# Designing a minibinder for GDP-mannose pyrophosphatase

A lysine projects from a helix of the target, GDP-mannose pyrophosphatase from Pacificimonas, and both helices of a 65-residue minibinder gather around it. All structures and binding effects described here come from calculation, with no laboratory measurement behind them.

Target (possibly a single domain): MEAVTEGRWEYVRRNRGAGAAVIFARTPADELILVEQYRIPLGKPCIELPAGIVGDEDEGEGFAEAASRELEEETGWRAAQMIDHGTFTSTPGLASEQFRLFEARGLERTGPGGGVGDEDIRVHLVPLAEIQAFLEEAAGRGVAIDKSLCLFALLRPF

Starting binder: SYEEFLQQGREEMDKMNAMEQEYRDIYEEALAGTGDEEAKKALDEAYQQTKLRMILDFIDKMENQ

Predicted complex (target, then binder):
Amino acid sequence: MEAVTEGRWEYVRRNRGAGAAVIFARTPADELILVEQYRIPLGKPCIELPAGIVGDEDEGEGFAEAASRELEEETGWRAAQMIDHGTFTSTPGLASEQFRLFEARGLERTGPGGGVGDEDIRVHLVPLAEIQAFLEEAAGRGVAIDKSLCLFALLRPF
Amino acid sequence: SYEEFLQQGREEMDKMNAMEQEYRDIYEEALAGTGDEEAKKALDEAYQQTKLRMILDFIDKMENQ
Repeated sequence: MEAVTEGRWEYVRRNRGAGAAVIFARTPADELILVEQYRIPLGKPCIELPAGIVGDEDEGEGFAEAASRELEEETGWRAAQMIDHGTFTSTPGLASEQFRLFEARGLERTGPGGGVGDEDIRVHLVPLAEIQAFLEEAAGRGVAIDKSLCLFALLRPF
Repeated sequence: SYEEFLQQGREEMDKMNAMEQEYRDIYEEALAGTGDEEAKKALDEAYQQTKLRMILDFIDKMENQ
């Protein structure tokens, strides 16, 4: 019973989500786009890379298209191109804990962002040289830092 | 090569994920045993600072490759 339940849970998560998309987006002024929103499980605001669920219900919308839509909805920035850098795992050995890392290129601001519906997302544009200081200051104010944020360091040089 | 750099990044991410899980377990156990509000706040701050250090160490390591 327990093994079957855990297996079914893992199977359902994989089938429901094609995966989470995590997006590295850099403005023309060499600023990393970060978002901040309250996370109920944490009981506090959290700073993250823009992210969303991709490919859940729409066979006609690819992962890159979904990631671009999520980026614009959350941040108000539209990407001319999304580069798919593949999957990363948040928990070793569990495929259901995978996400795809996207790189947004050709960014243009189209609106204020902030999310859709009941979402209340604050957008931060942080010069790449100031990222560590920014994170330290936010943590000092009691804001949590999402660890997947660190992935920008893999794409920053390009 | 770029592919080798990304593979190294995946490996370092795996290490950080495992380490975070261990610290999260420790933090949650300590929090459950605490009734004092100032002590709970200090525990949460310590956990967040530990997580921040792991994140900053990852960034520094990958930038110095």

That lysine is Lys147. Each round mutates the best design so far and is compared with it. Mutated residues belong to the binder, and their partners belong to the target.

## Round 1: L6V+L52A

Leu6, in the first helix, rests on target Leu154, and Leu52, in the second, on Leu135 and Glu136. What do smaller side chains do?

Result: Predicted binding is reduced. Val6 only grazes Phe88 and Leu154, while Ala52 shifts to Ile145. Thinner hydrophobic packing at either position could be responsible.

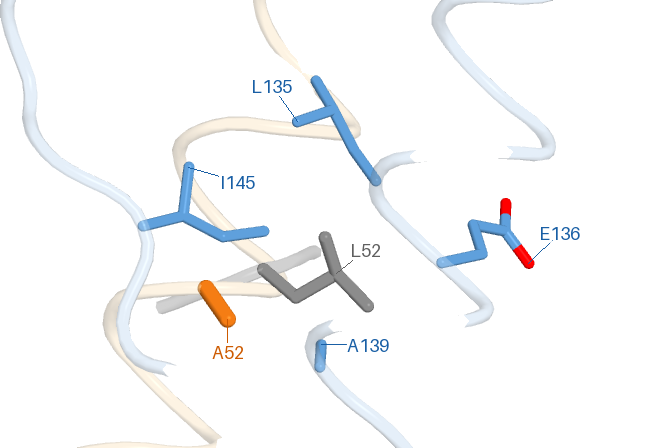
L52A near target Leu135, Glu136 and Ile145, with the old side chain gray, the new one orange and target residues blue. Only one of the repeated predictions is pictured each time, with dashes for its possible hydrogen bonds; a bond that most other predictions lack is treated as absent in the text.

## Round 2: I55L

Ile55, in the second helix, lies against target Ile145 and Lys147. How does its isomer compare?

Result: The swap reduces predicted binding. Leu55 keeps Ile145 but trades Lys147 for Cys150. Since the isomers are equally large, the position of the branch probably matters.

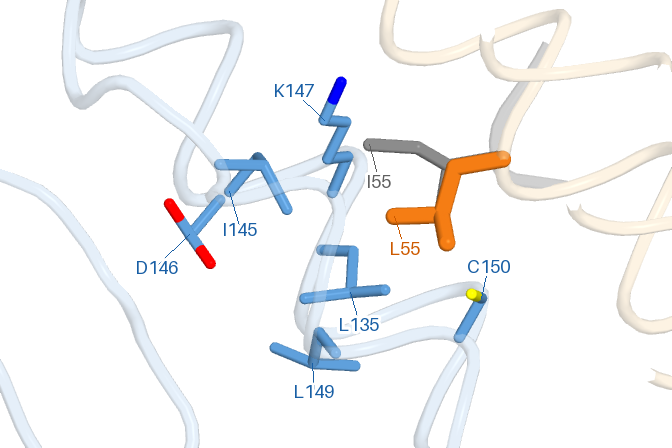
I55L with target Ile145, Lys147 and Cys150.

## Round 3: M16Y+N17Q

In the first helix, Met16 leans on target Lys147. Asn17 hydrogen-bonds to Lys147 and the Thr89 backbone, and touches Ser90 and Pro92. What happens when both grow?

Result: Predicted binding is greatly reduced. Tyr16 contacts Lys147 and Cys150, but Gln17 loses the hydrogen bonds. Glutamine may be too long, though tyrosine's bulk could also contribute.

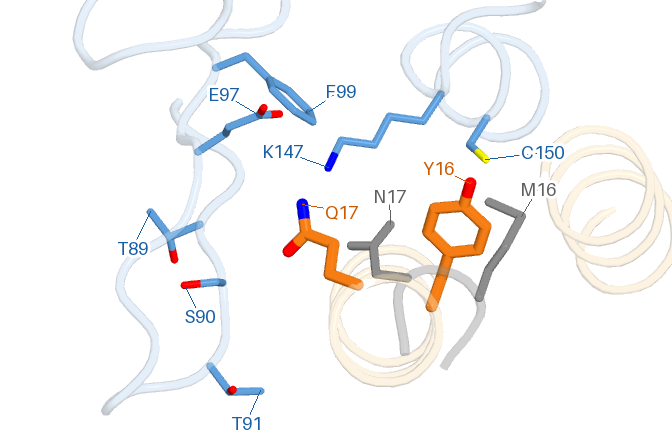
M16Y+N17Q near target Thr89, Ser90, Lys147 and Cys150.

## Round 4: D14F+N17Q

Asp14 only brushes target Thr89 and Pro92, beside Asn17's hydrogen bonds. How does glutamine fare with phenylalanine nearby?

Result: This pair reduces predicted binding. Neither new residue holds a steady contact. Gln17 again forfeits the hydrogen bonds, which suggests a shared cause, although it is never tested alone.

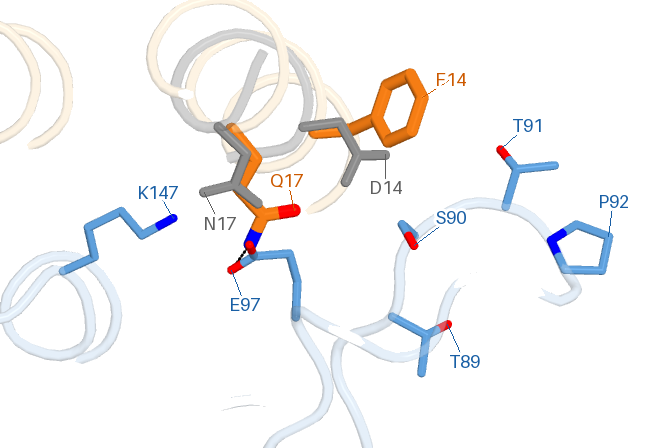
D14F+N17Q near target Thr89, Pro92 and Lys147.

## Round 5: G33D

Gly33 sits in the loop between the binder's helices, clear of the target. Does a charge here matter?

Result: Predicted binding is essentially unchanged, and Gly33 stays. Asp33 also finds no partner, which probably explains the tolerance.

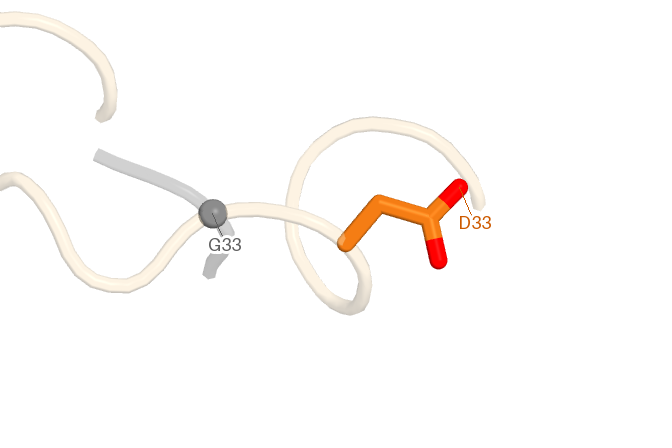
G33D, with no target residue close enough to draw.

## Round 6: I55H

Ile55 fills the space beside target Ile145 and Lys147. How does a polar ring behave there?

Result: A large reduction in predicted binding follows. His55 touches Lys147 and Cys150 but leaves Ile145. Taken with round 2, this suggests a spot that selects for both shape and nonpolar character.

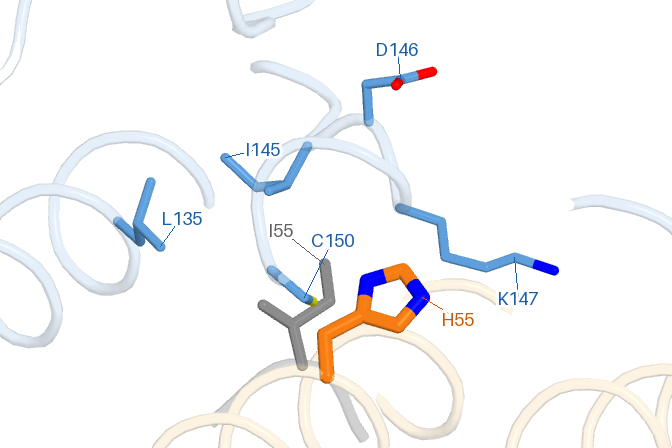
I55H among target Ile145, Lys147 and Cys150.

## Round 7: F5R+G35D

Phe5, early in the first helix, rests on target Leu154, while loop residue Gly35 has no steady partner. What do charges do here?

Result: Predicted binding is improved, and both mutations carry forward. Arg5 hydrogen-bonds to the Ala153 and Leu154 backbone and lies along Leu154, Pro157 and Phe158. Asp35 makes no steady contact. Arginine plausibly suits the free carbonyls at the end of this target helix, but its effect is not isolated.

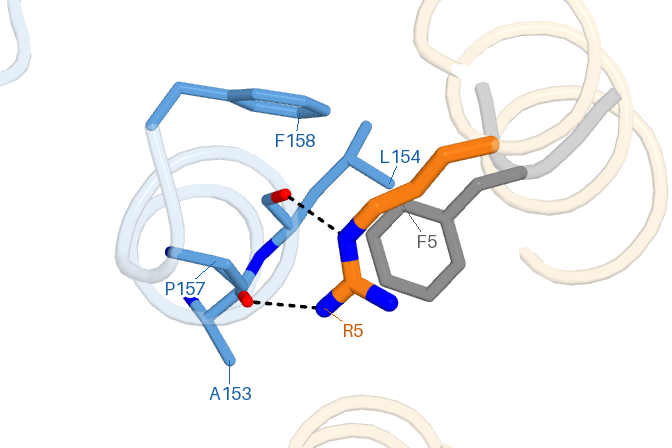
F5R beside target Ala153, Leu154, Pro157 and Phe158.

## Round 8: R5F+K51L

Arg5 bonds to the target backbone at Ala153 and Leu154, and Lys51, in the second helix, skims Ile145. How do hydrophobic replacements compare?

Result: They reduce predicted binding. Phe5 contacts Leu154 and Phe158 but cannot form those hydrogen bonds, and Leu51 only grazes Ile145 and Lys147. This fits a role for Arg5, though K51L may share the cost.

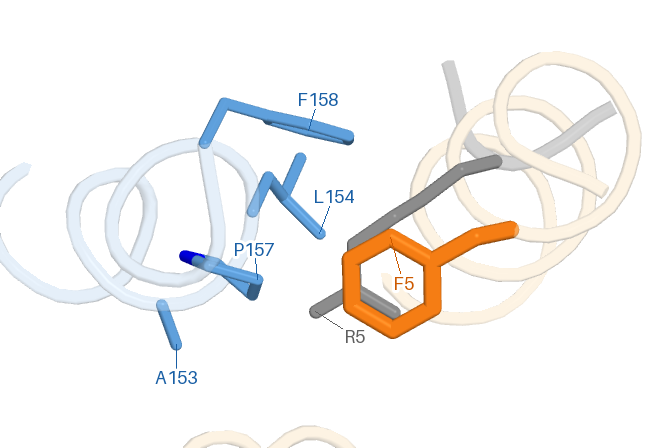
R5F beside target Ala153, Leu154 and Phe158.

## Round 9: R24M+I59E

Arg24, in the first helix, has no steady partner. Ile59, in the second, nestles among target Gln132, Cys150, Phe152 and Ala153. What if one loses a charge and the other gains one?

Result: Predicted binding is reduced. Met24 reaches Arg8, and Glu59 forms a salt bridge with Arg156 but leaves Gln132 and Cys150. Putting a carboxylate on this largely nonpolar patch may cost more than the bridge returns.

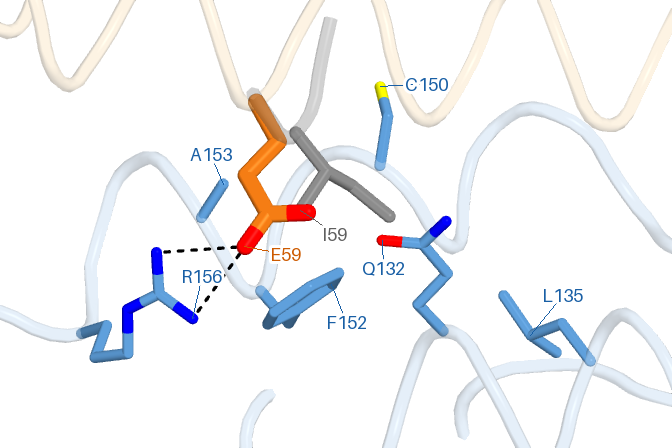
I59E with target Gln132, Cys150, Phe152, Ala153 and Arg156.

## Round 10: R10Y+M16L

Arg10, in the first helix, hydrogen-bonds to the backbone of target His85 and Thr87 and lies on Phe88. Met16 touches Lys147. What do tyrosine and leucine change?

Result: Together they reduce predicted binding. The Phe88 and Lys147 contacts survive, but the backbone hydrogen bonds disappear, making Tyr10 the likelier cause.

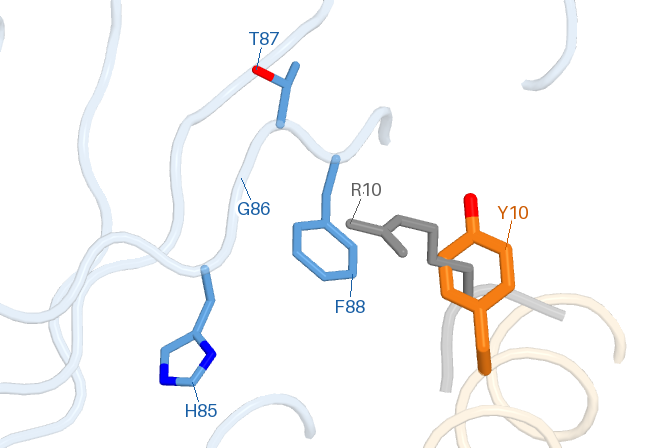
R10Y along target His85, Thr87 and Phe88.

## Round 11: M62D

Met62, late in the second helix, covers target Ala153 and Leu154. What does a short acid do there?

Result: Predicted binding is sharply reduced. Asp62 keeps Ala153 and forms a salt bridge with Arg156, but loses Leu154. The binder's Arg5 also lets go of Leu154 and Pro157. The bridge apparently cannot repay the disruption of this nonpolar corner.

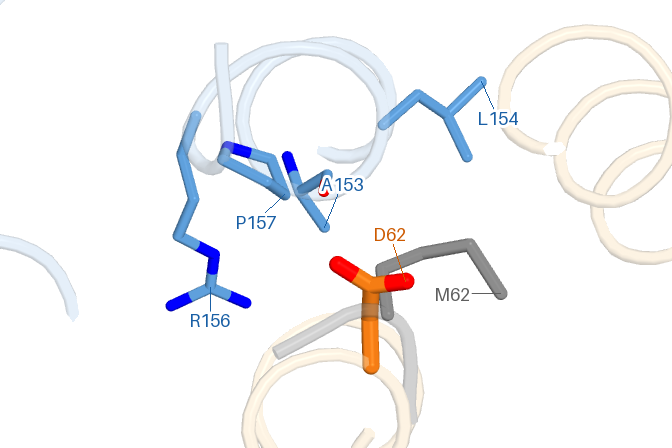
M62D near target Ala153, Leu154 and Arg156.

## Round 12: R10Y

Arg10 bonds to the target strand at His85 and Thr87 and rests on Phe88. What does tyrosine do by itself?

Result: Alone, it reduces predicted binding. Tyr10 contacts Phe88 and Leu154 without the backbone hydrogen bonds, and the binder's Tyr2 loses His85. This strand seems to suit arginine's flexible reach and hydrogen-bond donors.

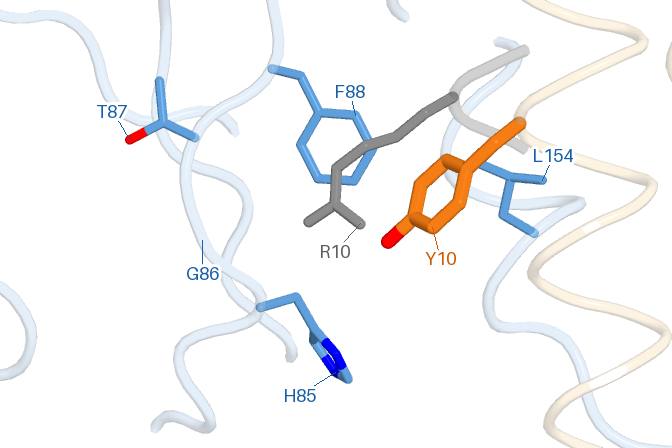
R10Y with target His85, Thr87, Phe88 and Leu154.

## Round 13: Q49M

Gln49, in the second helix, just brushes target Ala139. Does a nonpolar side chain behave differently?

Result: Predicted binding is about the same, so Gln49 remains. Met49 also only grazes Ala139, probably burying too little surface to matter.

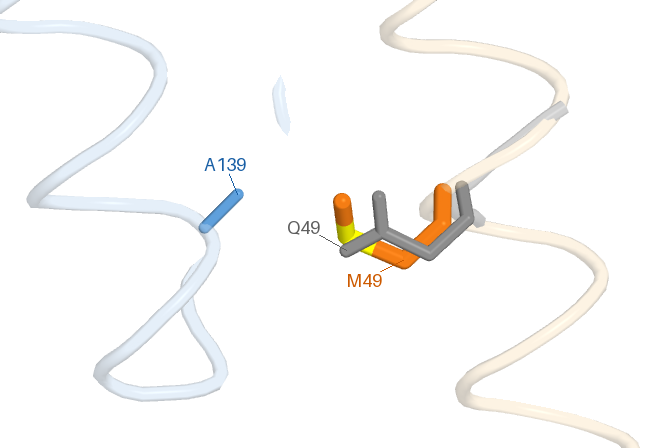
Q49M near target Ala139.

## Round 14: Q21T+L52P

Gln21, in the first helix, skims target Pro92, and Leu52 lies on Leu135 and Glu136. How do threonine and proline fare?

Result: Predicted binding is greatly reduced. Thr21 has no steady contact, and Pro52 touches only Ala139. As in round 1, leucine's packing is lost, and proline may also distort the helix. Neither round isolates position 52.

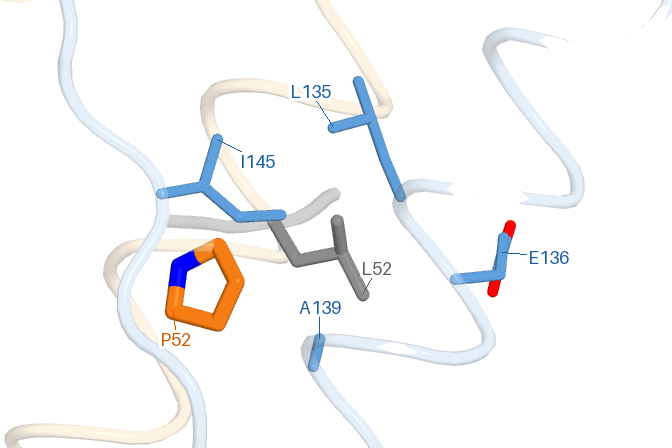
L52P near target Leu135, Glu136 and Ala139.

## Round 15: L43H

Leu43, in the second helix, has no steady target contact. What does histidine do in its place?

Result: The mutation improves predicted binding and joins the best design so far. His43 settles against Trp9 in a target loop. The binder's Glu20 also gains Trp9, and its Met13 gains Phe99 and Leu151, although Arg10 loses its bond to His85. Ring-to-ring contact may help recruit this loop and widen the interface.

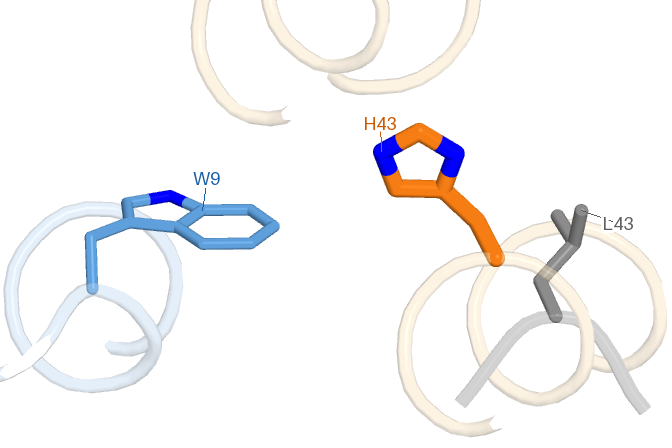
L43H beside target Trp9.

## Round 16: E28N+K40G

Neither Glu28, in the first helix, nor Lys40, in the second, steadily touches the target. Do their charges matter?

Result: Predicted binding shows no real change, and the pair is set aside. Asn28 has no partner and Gly40 only grazes Thr5. The binder's Glu20 and Lys51 lose polar links to target Glu10, which suggests those links are dispensable.

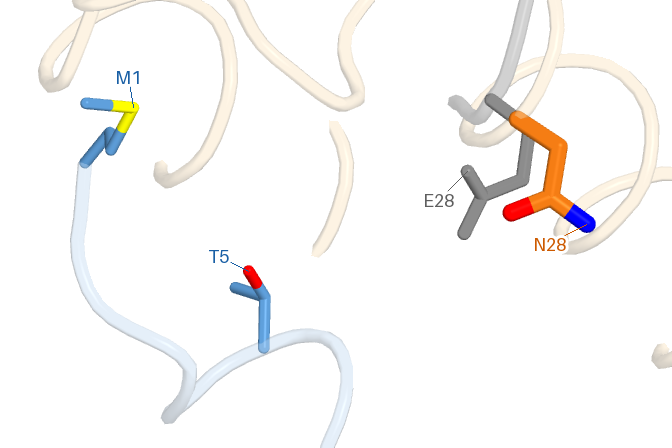
E28N near target Met1 and Thr5.

## Round 17: E20I

Glu20, in the first helix, forms a salt bridge with target Lys147, touches Trp9 and Glu10, and hydrogen-bonds to the Glu10 backbone. What does a branched hydrophobe do here?

Result: Predicted binding is reduced. Ile20 touches only Lys147, and the binder's Met13 and Met16 lose that lysine. The missing charge partner is a likely reason, perhaps together with the lost loop contacts.

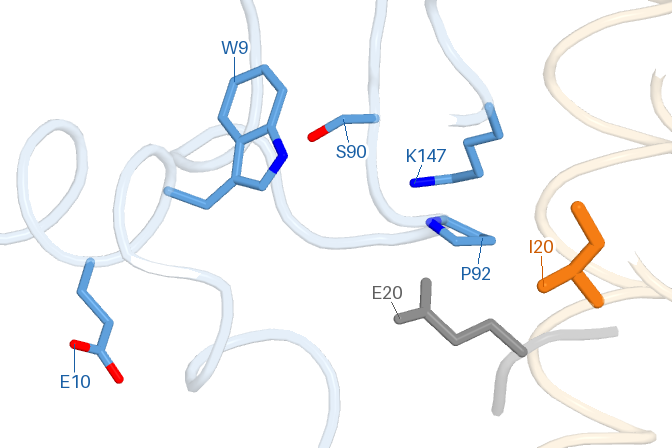
E20I among target Trp9, Glu10 and Lys147.

## Round 18: M13I

Met13, in the first helix, reaches target Phe99, Lys147, Ser148 and Leu151. How does a shorter, branched residue compare?

Result: Predicted binding is roughly unchanged, and Met13 stays. Ile13 retains only Leu151, so the contacts do not readily explain the tolerance.

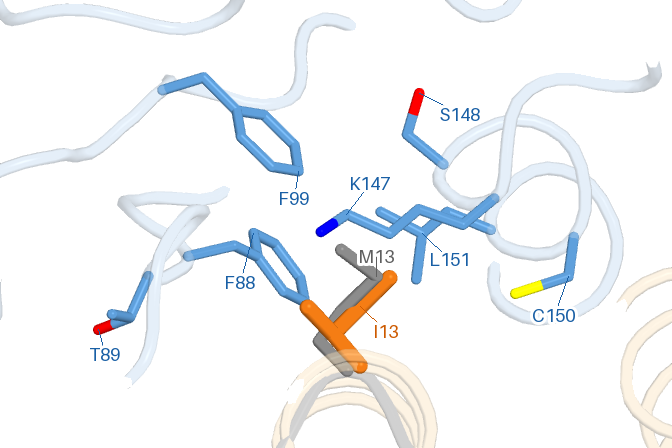
M13I with target Phe99, Lys147, Ser148 and Leu151.

## Round 19: L6Q

Leu6 now only brushes target His85, Phe88 and Leu154. What does an amide do there?

Result: There is little change in predicted binding, and Leu6 is retained. Gln6 hydrogen-bonds to the His85 backbone, perhaps merely replacing the water that would otherwise bond there.

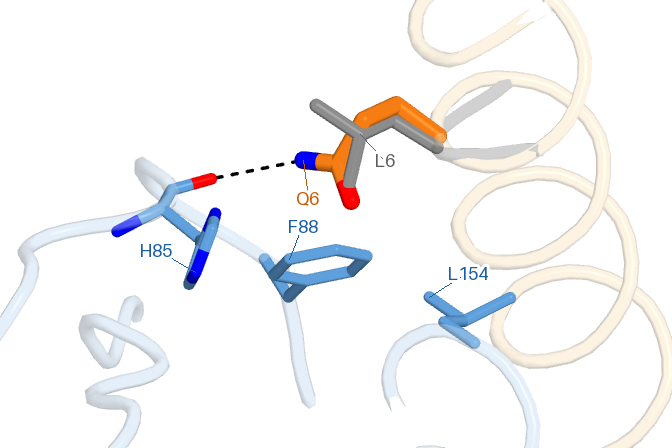
L6Q near target His85, Phe88 and Leu154.

## The final design

The overall best design comes from round 15 and carries F5R+G35D+L43H. Its predicted binding is greatly improved over the start, and its modelled interface is confident.

Final binder: SYEERLQQGREEMDKMNAMEQEYRDIYEEALAGTDDEEAKKAHDEAYQQTKLRMILDFIDKMENQ

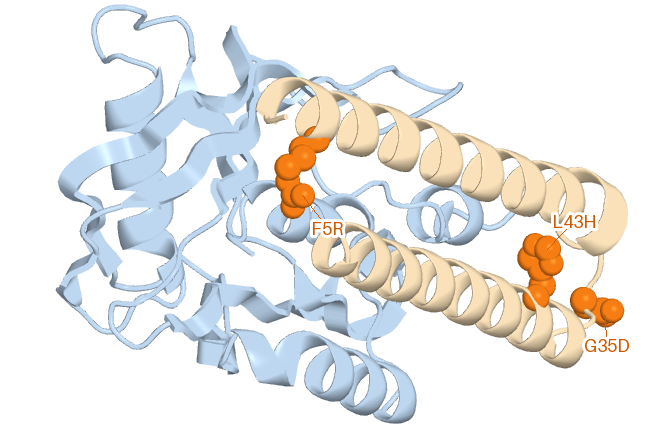
The final complex, with the target pale blue, the binder pale orange and side chains that differ from the start as orange spheres.

## What this target wants from a binder

The predictions favor precisely placed polar groups along the first helix. Binder Glu20 supplies an acid for target Lys147, and Asn17 a short amide linking that lysine to the Thr89 backbone. Arg10 donates a hydrogen bond to the strand backbone at Thr87, and Arg5 bonds to the helix end at Ala153 and Leu154. The evidence is firmest for positions 10 and 20, which are tested alone.

Along the second helix, the predictions favor hydrophobic side chains: isoleucine at 55 against target Ile145 and Cys150, methionine at 62 over Ala153, and probably Leu52 on Leu135 and Ile59 on Phe152. Histidine at 43 extends the interface to target Trp9, which the binder's Tyr23, Arg24, Tyr27 and Tyr47 also touch.

Binder positions 6, 13, 28, 33, 40 and 49 tolerate the substitutions in the neutral rounds. The predictions argue against removing the hydrogen-bonding groups, reshaping Ile55, putting proline inside a helix, or trading hydrophobic packing for an acid, even one that forms a salt bridge with target Arg156.